Recognition of a Burkholderiaceae endopeptidase by a helical minibinder

The starting design is an 86-residue minibinder that lays two helices against a largely helical site on a Burkholderiaceae endopeptidase. All structures and binding outcomes here are computed predictions, not measurements.

Target sequence: MSDDFNPTDLNAIEEQRATQREQSRFDAAVELEDIRWLMSSKRGRRLMWRLLGDAGLYQQSFNGNTNWSIFNEGKRSIALRLTAQIHTIDNGAELYAQMANEAKVKEKPNG

Starting design: SDDDDGDLDPELLEQITVAMRIFGRLMYPHIKEAFEINPEEAGREIIRFLLKTFPEVKSKKTTLRILKEVFEDHPEYVKVFEKLLS

Folding the sequences together gives this model.
């Protein structure tokens, strides 16, 4: 009767997990560069603010399909995760505050 | 002819494209699952999000241009967007 773990299977699993972790860190660094770039201008910050604010709006899309439940679940977490990523860039807390303040000034018509 | 955003500022287009790329990366596990379940509905949902969040984008051509860049590593998704926006 069979007898043994296959140590090769465990090693292959561990190598795949290590590769996935390293790829995930590389992808995160590239994603932070996109965030830094978008945050670097007033219009980019306005677009980011819009992206952060729309996470809940997808719950108003239609309807009854399984796909919509999956998208809506993902979107609820996106604002929290994106906010955290913004705070990891250099001067992120200051840029976030600037972005939020700029959104408030837009609502005041000082043409 | 009628779906052209010829007046869209190129820098604004790039900013919107980067914003959509950020969204796509953050949502990727859900986007992947949605495409596996129903590719056309997944594509429609992404198109709707883009057009609702960035109303400056008004044409199908510009919508497709953005999504081709955002999903360049997923030609199977791009084929769905091409079909929906044709």
């Amino acid at each position: 009767m069979s007898d043994d773990f296959n140590p090769t299977d465990l090693n292959a699993i561990e190598e795949q997990r290590a590769t996935q972790r390293e790829q995930s860190r590389f992808d995160a660094a590239v994603e932070l560069e996109d965030i830094r770039w978008l945050m670097s201008s007033k219009r980019g910050r306005r677009l980011m603010w819009r992206l952060l604010g729309d996470a809940g709006l997808y719950q108003q899309s239609f309807n009854g399909n399984t796909n919509w439940s999956i998208f809506n679940e993902g979107k609820r977490s996106i604002a929290l995760r994106l906010t955290a990523q913004i705070h990891t860039i250099d001067n992120g807390a200051e840029l976030y505050a600037q972005m939020a303040n700029e959104a408030k000034v837009k609502e005041k018509p000082n043409g | 002819s009628d779906d052209d955003d010829g007046d869209l500022d190129p820098e604004l287009l790039e900013q919107i494209t980067v914003a959509m790329r950020i969204f796509g990366r953050l949502m990727y596990p859900h986007i992947k699952e949605a495409f596996e379940i129903n590719p056309e509905e997944a594509g429609r949902e992404i198109i709707r999000f883009l057009l609702k969040t960035f109303p400056e984008v008004k044409s199908k051509k510009t919508t497709l241009r953005i999504l081709k860049e955002v999903f360049e590593d997923h030609p199977e998704y791009v084929k769905v967007f091409e079909k929906l926006l044709s």

The binder's first helix runs from target Trp37, Leu38 and Leu47 across to Ile78, Phe71 and Ile70. Its second helix sets Phe49 against target Leu51, Asp54 and Lys75. Binder Asp9 and Glu11 form salt bridges with target Arg43, and binder Glu56 with target Arg50. This design is the first lead, and each variant is made from the current lead and compared with it.

1. It seems from the model that the His30Asp, Glu45Met variant binds about as strongly as the starting design. Binder position 30 trades target Ile70 and Gly74 for Phe71, while position 45 leaves target Trp68 and Phe71 for Phe62 and Asn65. The exchanges may simply balance, and neither mutation is kept.

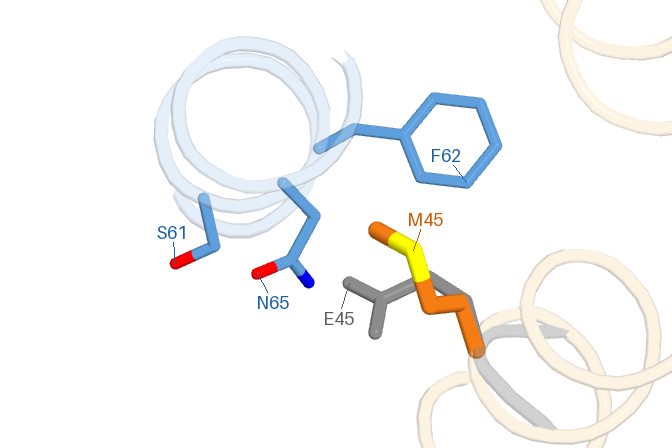
Glu45Met with the old binder laid onto the new pose, showing the old side chain in gray, the new in orange, and target Ser61, Phe62 and Asn65 in blue. In every panel, a dashed line is a polar contact in that particular model; the text follows the consensus of the predictions, so the two can differ.

2. Asp9Glu with Ala34Met appears to improve predicted binding. Binder Glu9 preserves the salt bridge to target Arg43. Where alanine reaches only target Phe71, the longer, flexible methionine also covers Ile70 and Asn67, with a backbone hydrogen bond to the latter. That coverage is a plausible cause, though neither mutation is tested alone. Both are carried forward.

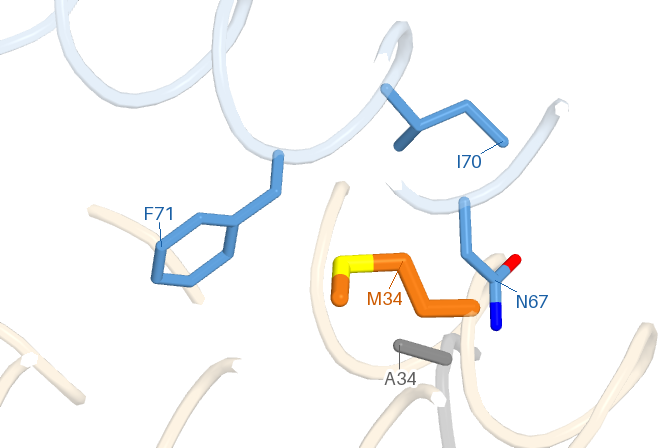
Ala34Met beside target Asn67, Ile70 and Phe71.

3. When introduced together, Gln15Met, Ala19Leu, His30Tyr and Glu45Asn improve predicted binding. Binder Met15 gives up hydrogen bonds to target Ser41 and Arg43 but lies along Trp37, Leu38, Arg43, Gly44 and Leu47. Binder Leu19 settles among target Leu38, Leu47, Met48 and Leu51, a nonpolar patch that alanine only grazes. The tyrosine adds target Glu73, and the asparagine keeps Trp68 but loses Phe71. Burying more hydrophobic surface may explain the gain. All four mutations enter the current lead.

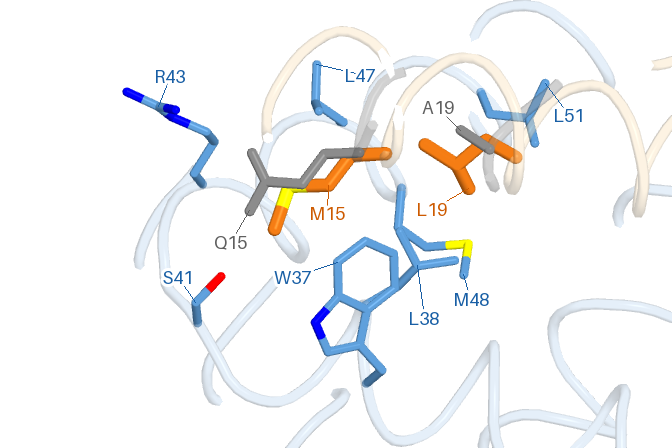
Gln15Met and Ala19Leu with target Trp37, Leu38, Arg43, Leu47, Met48 and Leu51.

4. The Leu19Gln, Tyr30Leu, Glu33Leu, Phe49Leu variant is predicted to bind far less tightly than the current lead. Binder Gln19 brings a polar amide to the nonpolar patch and loses target Met48 and Leu51. Binder Leu49 abandons the ring's broad seat around target Leu51, Phe71 and Lys75 for Tyr58, and the other new leucines both lose target Ile70. Poorer hydrophobic packing is the likely cost, and the variant is dropped.

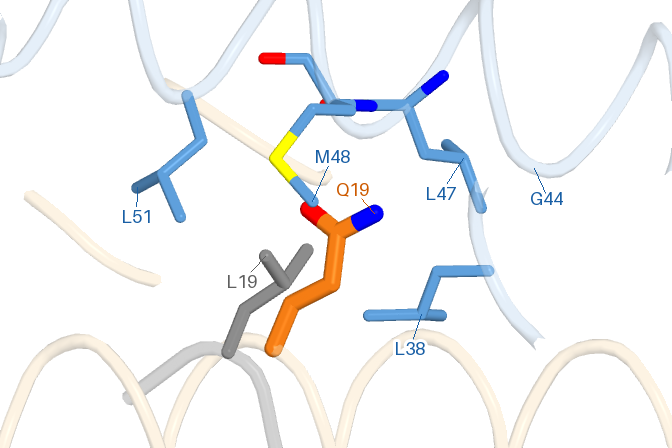
Leu19Gln with target Leu38, Leu47, Met48 and Leu51.

5. It seems that the Glu14Leu, Ala42Arg variant has weaker predicted binding than the current lead. Leucine meets target Trp37 just as glutamate does. Arginine loses the alanine's backbone hydrogen bond to target Asn67 and merely brushes Thr66, while binder Phe23 and Met27 both leave target Phe71. These losses may account for the result. Neither mutation is retained.

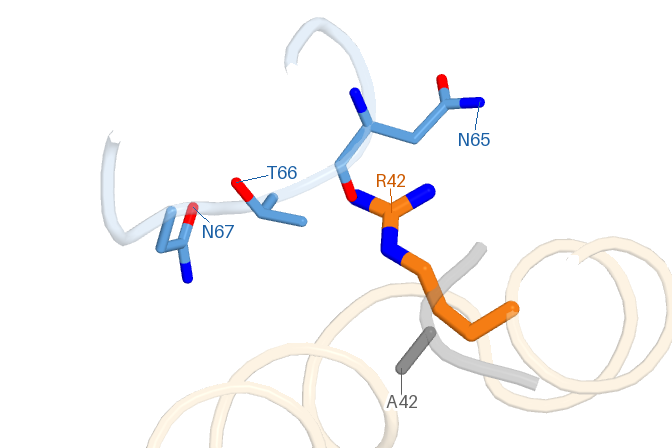
Ala42Arg near target Asn65, Thr66 and Asn67.

6. Combining Leu19Phe, Ile22Met, Leu26Phe and Ile46Met appears to impair modelled binding. Binder Phe19 reaches the same partners as leucine, Met22 shifts from target Glu31 to Ile35 and Leu38, and binder Met46 stays marginal. Binder Phe26 adds target Glu31, Arg81 and Gln85, but binder Phe23 and Met27 lose target Leu51 and Lys75, respectively. The added bulk perhaps unsettles its neighbours, and the current lead stands.

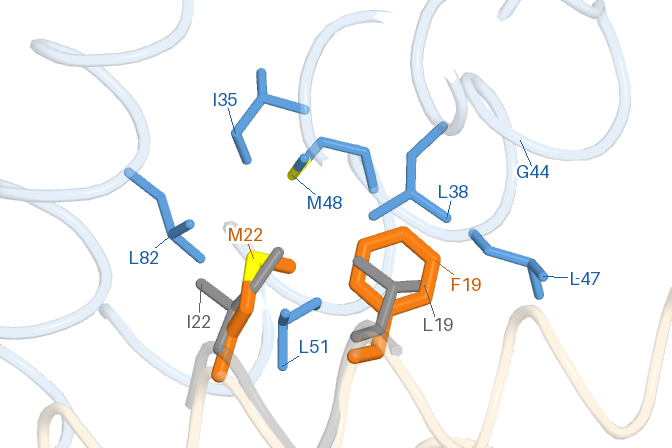
Leu19Phe and Ile22Met among target Ile35, Leu38, Leu47, Met48, Leu51 and Leu82.

7. When introduced into this binder, Tyr30Phe and Glu33Arg have essentially no effect on predicted binding. Phenylalanine keeps the tyrosine's contacts with target Ile70, Glu73 and Gly74, whereas arginine loses the glutamate's contact with Ile70. Both that contact and the tyrosine hydroxyl therefore look dispensable. The current lead is unchanged.

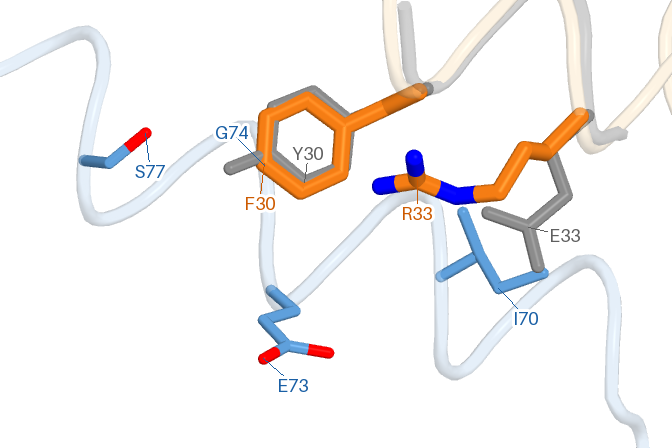
Tyr30Phe and Glu33Arg with target Ile70, Glu73, Gly74 and Ser77.

8. The Val18Asn, Glu33Gln, Phe49Trp, Glu56Trp variant is computed to bind far less tightly than the current lead. Binder Trp49 hydrogen-bonds to target Asp54 but no longer reaches Ala55, suggesting that the larger ring sits less snugly. Binder Asn18 loses target Asp34, while the glutamine retains target Ile70. Binder Trp56 replaces a salt bridge to target Arg50 with packing against Arg46, Leu47 and Arg50. The cost cannot be apportioned, and all four are discarded.

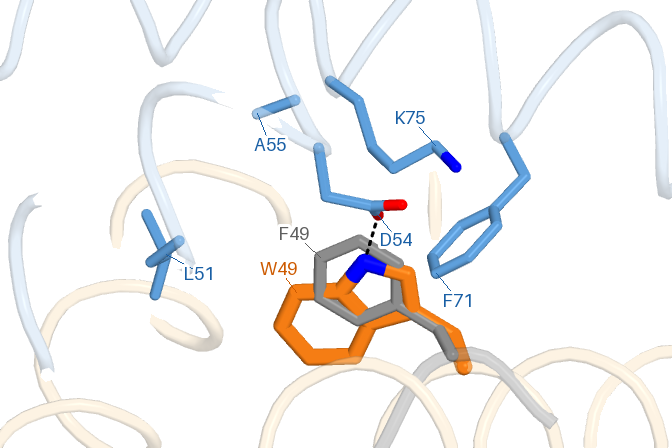
Phe49Trp with target Leu51, Asp54, Ala55, Phe71 and Lys75.

9. It seems from the model that the Met34Phe, Asn38Arg, Phe49Trp, Thr53Met variant binds much less strongly than the current lead. Binder Phe34 loses target Ile70 and Phe71, and binder positions 34, 38 and 42 all lose their backbone hydrogen bonds to target Asn67. The tryptophan gains a hydrogen bond to target Asp54 but leaves Ala55 and Phe71, while binder Met53 forfeits the threonine's bond to that aspartate. Several losses probably add up, and nothing is kept.

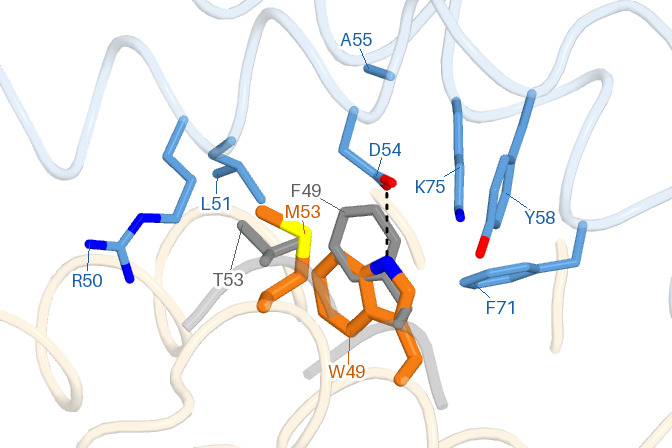
Phe49Trp and Thr53Met with target Arg50, Leu51, Asp54, Ala55, Phe71 and Lys75.

10. Glu9Gln with Glu56Met appears to leave predicted binding about the same. The salt bridge to target Arg43 becomes a hydrogen bond from glutamine, and that to target Arg50 gives way to methionine resting against Leu47. These loop charges seem replaceable, as ion pairs competing with water often are. Neither mutation is adopted.

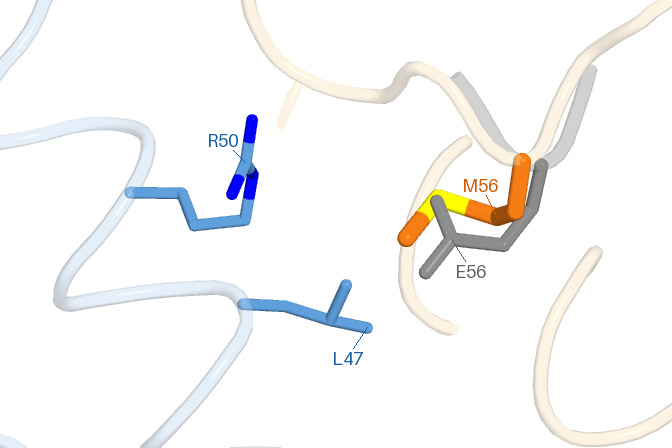
Glu56Met beside target Leu47 and Arg50.

11. When introduced together, Leu12Phe, Ile22Tyr, Phe23Trp and Met34Asn greatly impair predicted binding. Binder Phe12 adds target Arg43, and the tyrosine adds target Asp34, Ile35, Leu82 and a hydrogen bond to the Glu31 backbone. However, the tryptophan loses target Lys75, and the short, polar asparagine loses target Ile70 and Phe71. The backbone hydrogen bonds to target Asn67 vanish again. The losses presumably outweigh the gains, and the variant is dropped.

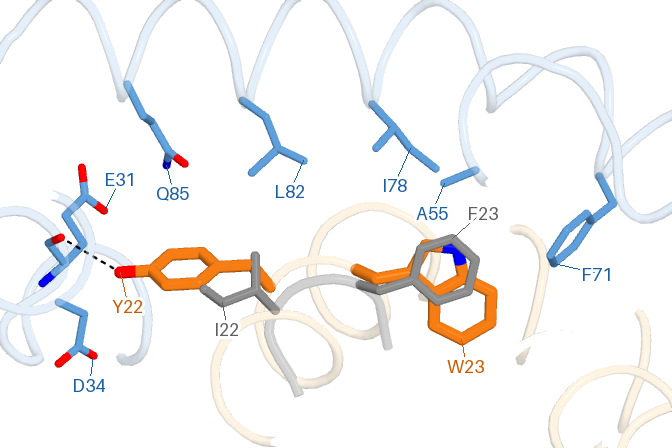
Ile22Tyr and Phe23Trp with target Glu31, Asp34, Phe71, Ile78 and Leu82.

12. The Lys52His, Pro55Tyr variant is expected to bind about as tightly as the current lead. Histidine loses the lysine's salt bridge to target Asp54. Tyrosine lies against target Arg50 and hydrogen-bonds to it, where proline makes only glancing contact. One change may offset the other, and neither is carried forward.

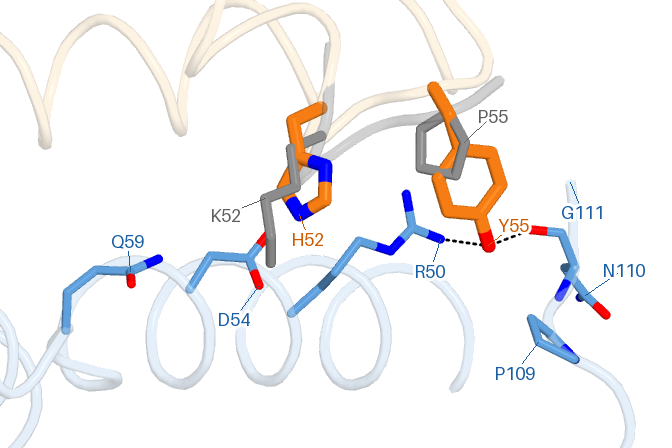
Pro55Tyr and Lys52His with target Arg50, Asp54 and Gln59.

13. It seems that the Ile37Asn, Lys52Gln variant roughly matches the current lead in predicted affinity. Asparagine turns a faint contact with target Asn67 into a hydrogen bond, although binder Ala42 loses its own bond to that residue. Neutral glutamine cannot keep the salt bridge to target Asp54. This looks like an even trade of polar contacts, and the current lead stays.

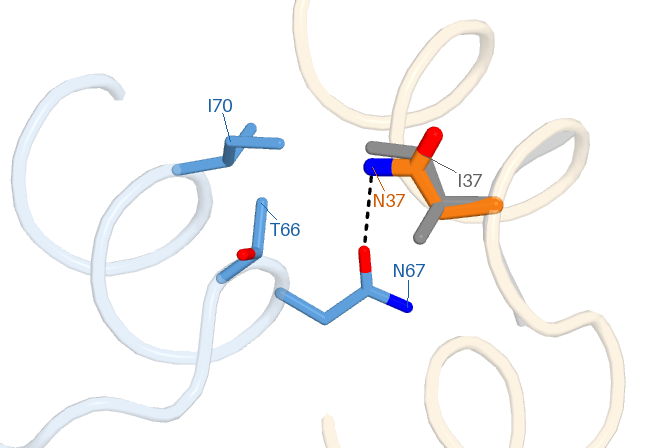
Ile37Asn near target Thr66, Asn67 and Ile70.

14. Combining Tyr30Val, Glu33Ser, Asn45Phe and Phe49Trp appears to impair modelled binding severely. Binder Phe45 adds target Phe71, as does the valine, but valine loses target Glu73 and Gly74 and serine finds no lasting partner. Tryptophan again gains a hydrogen bond to target Asp54 and loses Ala55, while binder Met34 slips off target Asn67 and Ile70. The recurrence casts suspicion on Phe49Trp without isolating it. The variant is set aside.

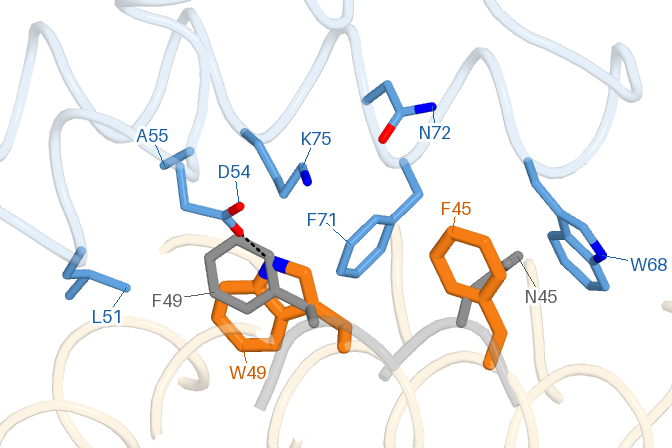
Phe49Trp and Asn45Phe with target Leu51, Asp54, Ala55, Trp68, Phe71 and Lys75.

15. When introduced into this binder, Ile37Asn and Glu41Ser have no clear effect on predicted binding. Serine touches target Asn67 as glutamate does. Binder Asn37 once more gains a hydrogen bond there as binder Ala42 loses one, which suggests that one bond substitutes for the other. Neither mutation is kept.

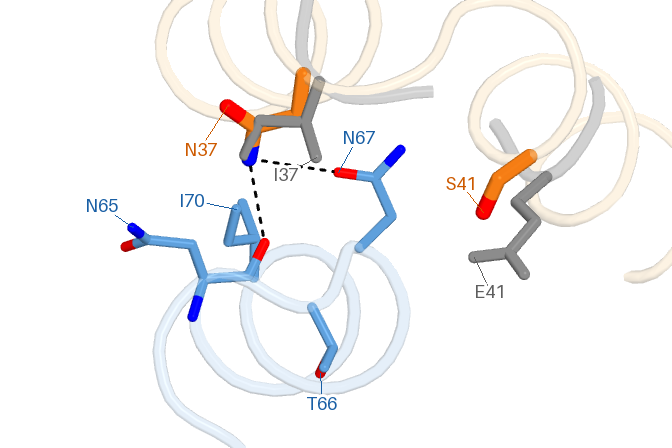
Ile37Asn and Glu41Ser beside target Asn65, Thr66, Asn67 and Ile70.

16. The Ile22Tyr, Met34Leu variant is predicted to bind far less tightly than the current lead. Tyrosine extends beyond target Glu31 to Ile35 and Leu82, but neighbouring binder Phe23 loses target Leu51 and Lys75. Leucine trades target Ile70 for Trp68, and binder positions 34 and 38 lose their backbone hydrogen bonds to target Asn67. The ring's bulk, the leucine's branched shape or both may be responsible. Both are discarded.

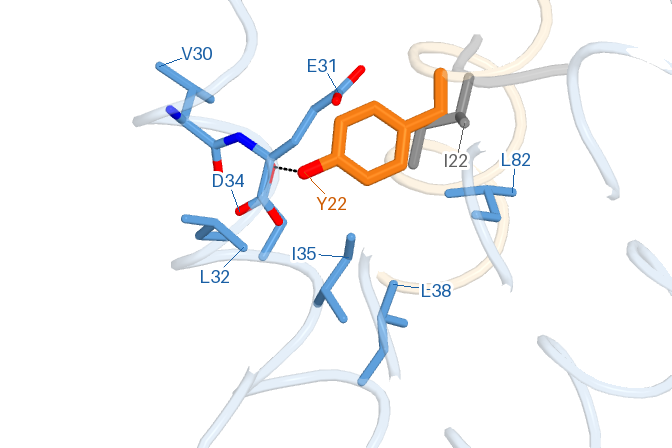
Ile22Tyr among target Glu31, Asp34, Ile35, Leu38 and Leu82.

17. It seems from the model that the Met15Phe, Phe23Tyr, Asn45Ser, Glu56Lys variant binds less strongly than the current lead. Binder Phe15 keeps all the methionine's partners, so its contacts offer no explanation. Tyrosine exchanges target Leu51 and Lys75 for Ile78, serine moves from target Trp68 to Phe71, and the charge reversal to lysine removes the salt bridge with target Arg50. Lost backbone hydrogen bonds to target Asn67 may also contribute. The current lead stands.

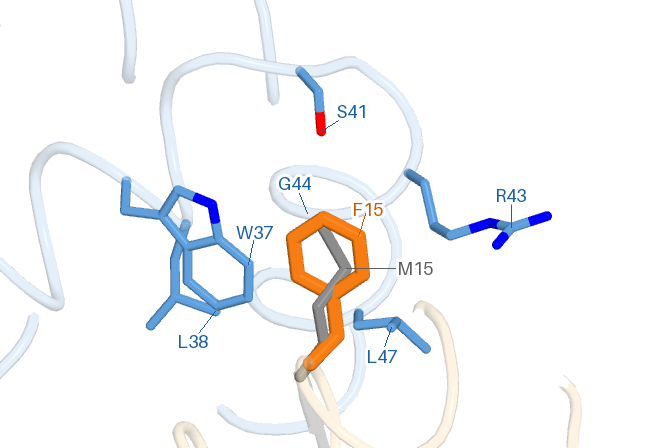
Met15Phe with target Trp37, Leu38, Arg43, Gly44 and Leu47.

18. Met27Phe with Asn45His appears to impair predicted binding. Phenylalanine keeps target Ile78 but leaves Phe71, Gly74 and Lys75 for Ala55, Tyr58 and Gln59, and histidine moves from target Trp68 to Tyr58. Binder Phe23 also loses target Leu51 and Phe71, implying a less favorable rearrangement of the interface core. Neither mutation is retained.

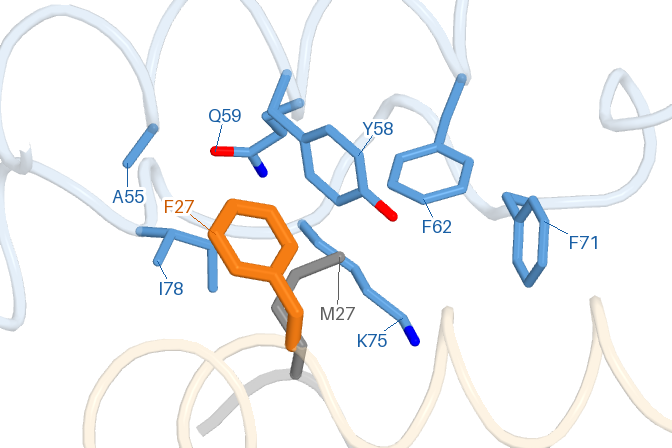
Met27Phe with target Ala55, Tyr58, Gln59, Phe71, Lys75 and Ile78.

The best design overall is variant 3, which carries Asp9Glu, Gln15Met, Ala19Leu, His30Tyr, Ala34Met and Glu45Asn. It is predicted to bind more strongly than the starting design, and its interface is modelled with confidence.

Final design: SDDDDGDLEPELLEMITVLMRIFGRLMYPYIKEMFEINPEEAGRNIIRFLLKTFPEVKSKKTTLRILKEVFEDHPEYVKVFEKLLS

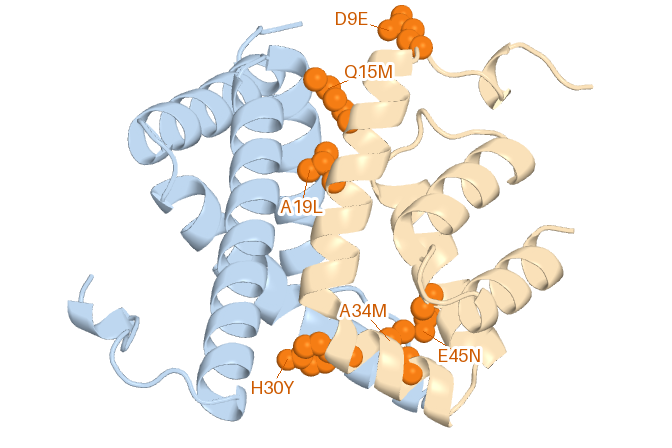
The final complex, with the target in pale blue, the binder in pale orange and the side chains that differ from the start as orange spheres.

The predictions favor a nonpolar binder face whose side chains fit the target without crowding it. Binder Met15 and Leu19 supply aliphatic cover for target Trp37, Leu38, Leu47, Met48 and Leu51. In the middle, the plain rings of binder Phe23 and Phe49 and the flexible Met27 gather around target Phe71 and Lys75. At the far end, tyrosine or phenylalanine at binder position 30 and methionine at 34 cover target Ile70, while binder positions 34, 38 and 42 make backbone hydrogen bonds with target Asn67. Polar contacts from binder positions 9, 52 and 56 look more exchangeable.

The predictions disfavor replacing binder Phe49 or Met34, since every large loss involves at least one of them. They also weigh against glutamine or phenylalanine at binder position 19 and against added aromatic bulk at 22, 23, 26 and 27. Because the mutations always come in groups, these preferences are inferences, but new contacts repeatedly fail to help when established packing is lost alongside them.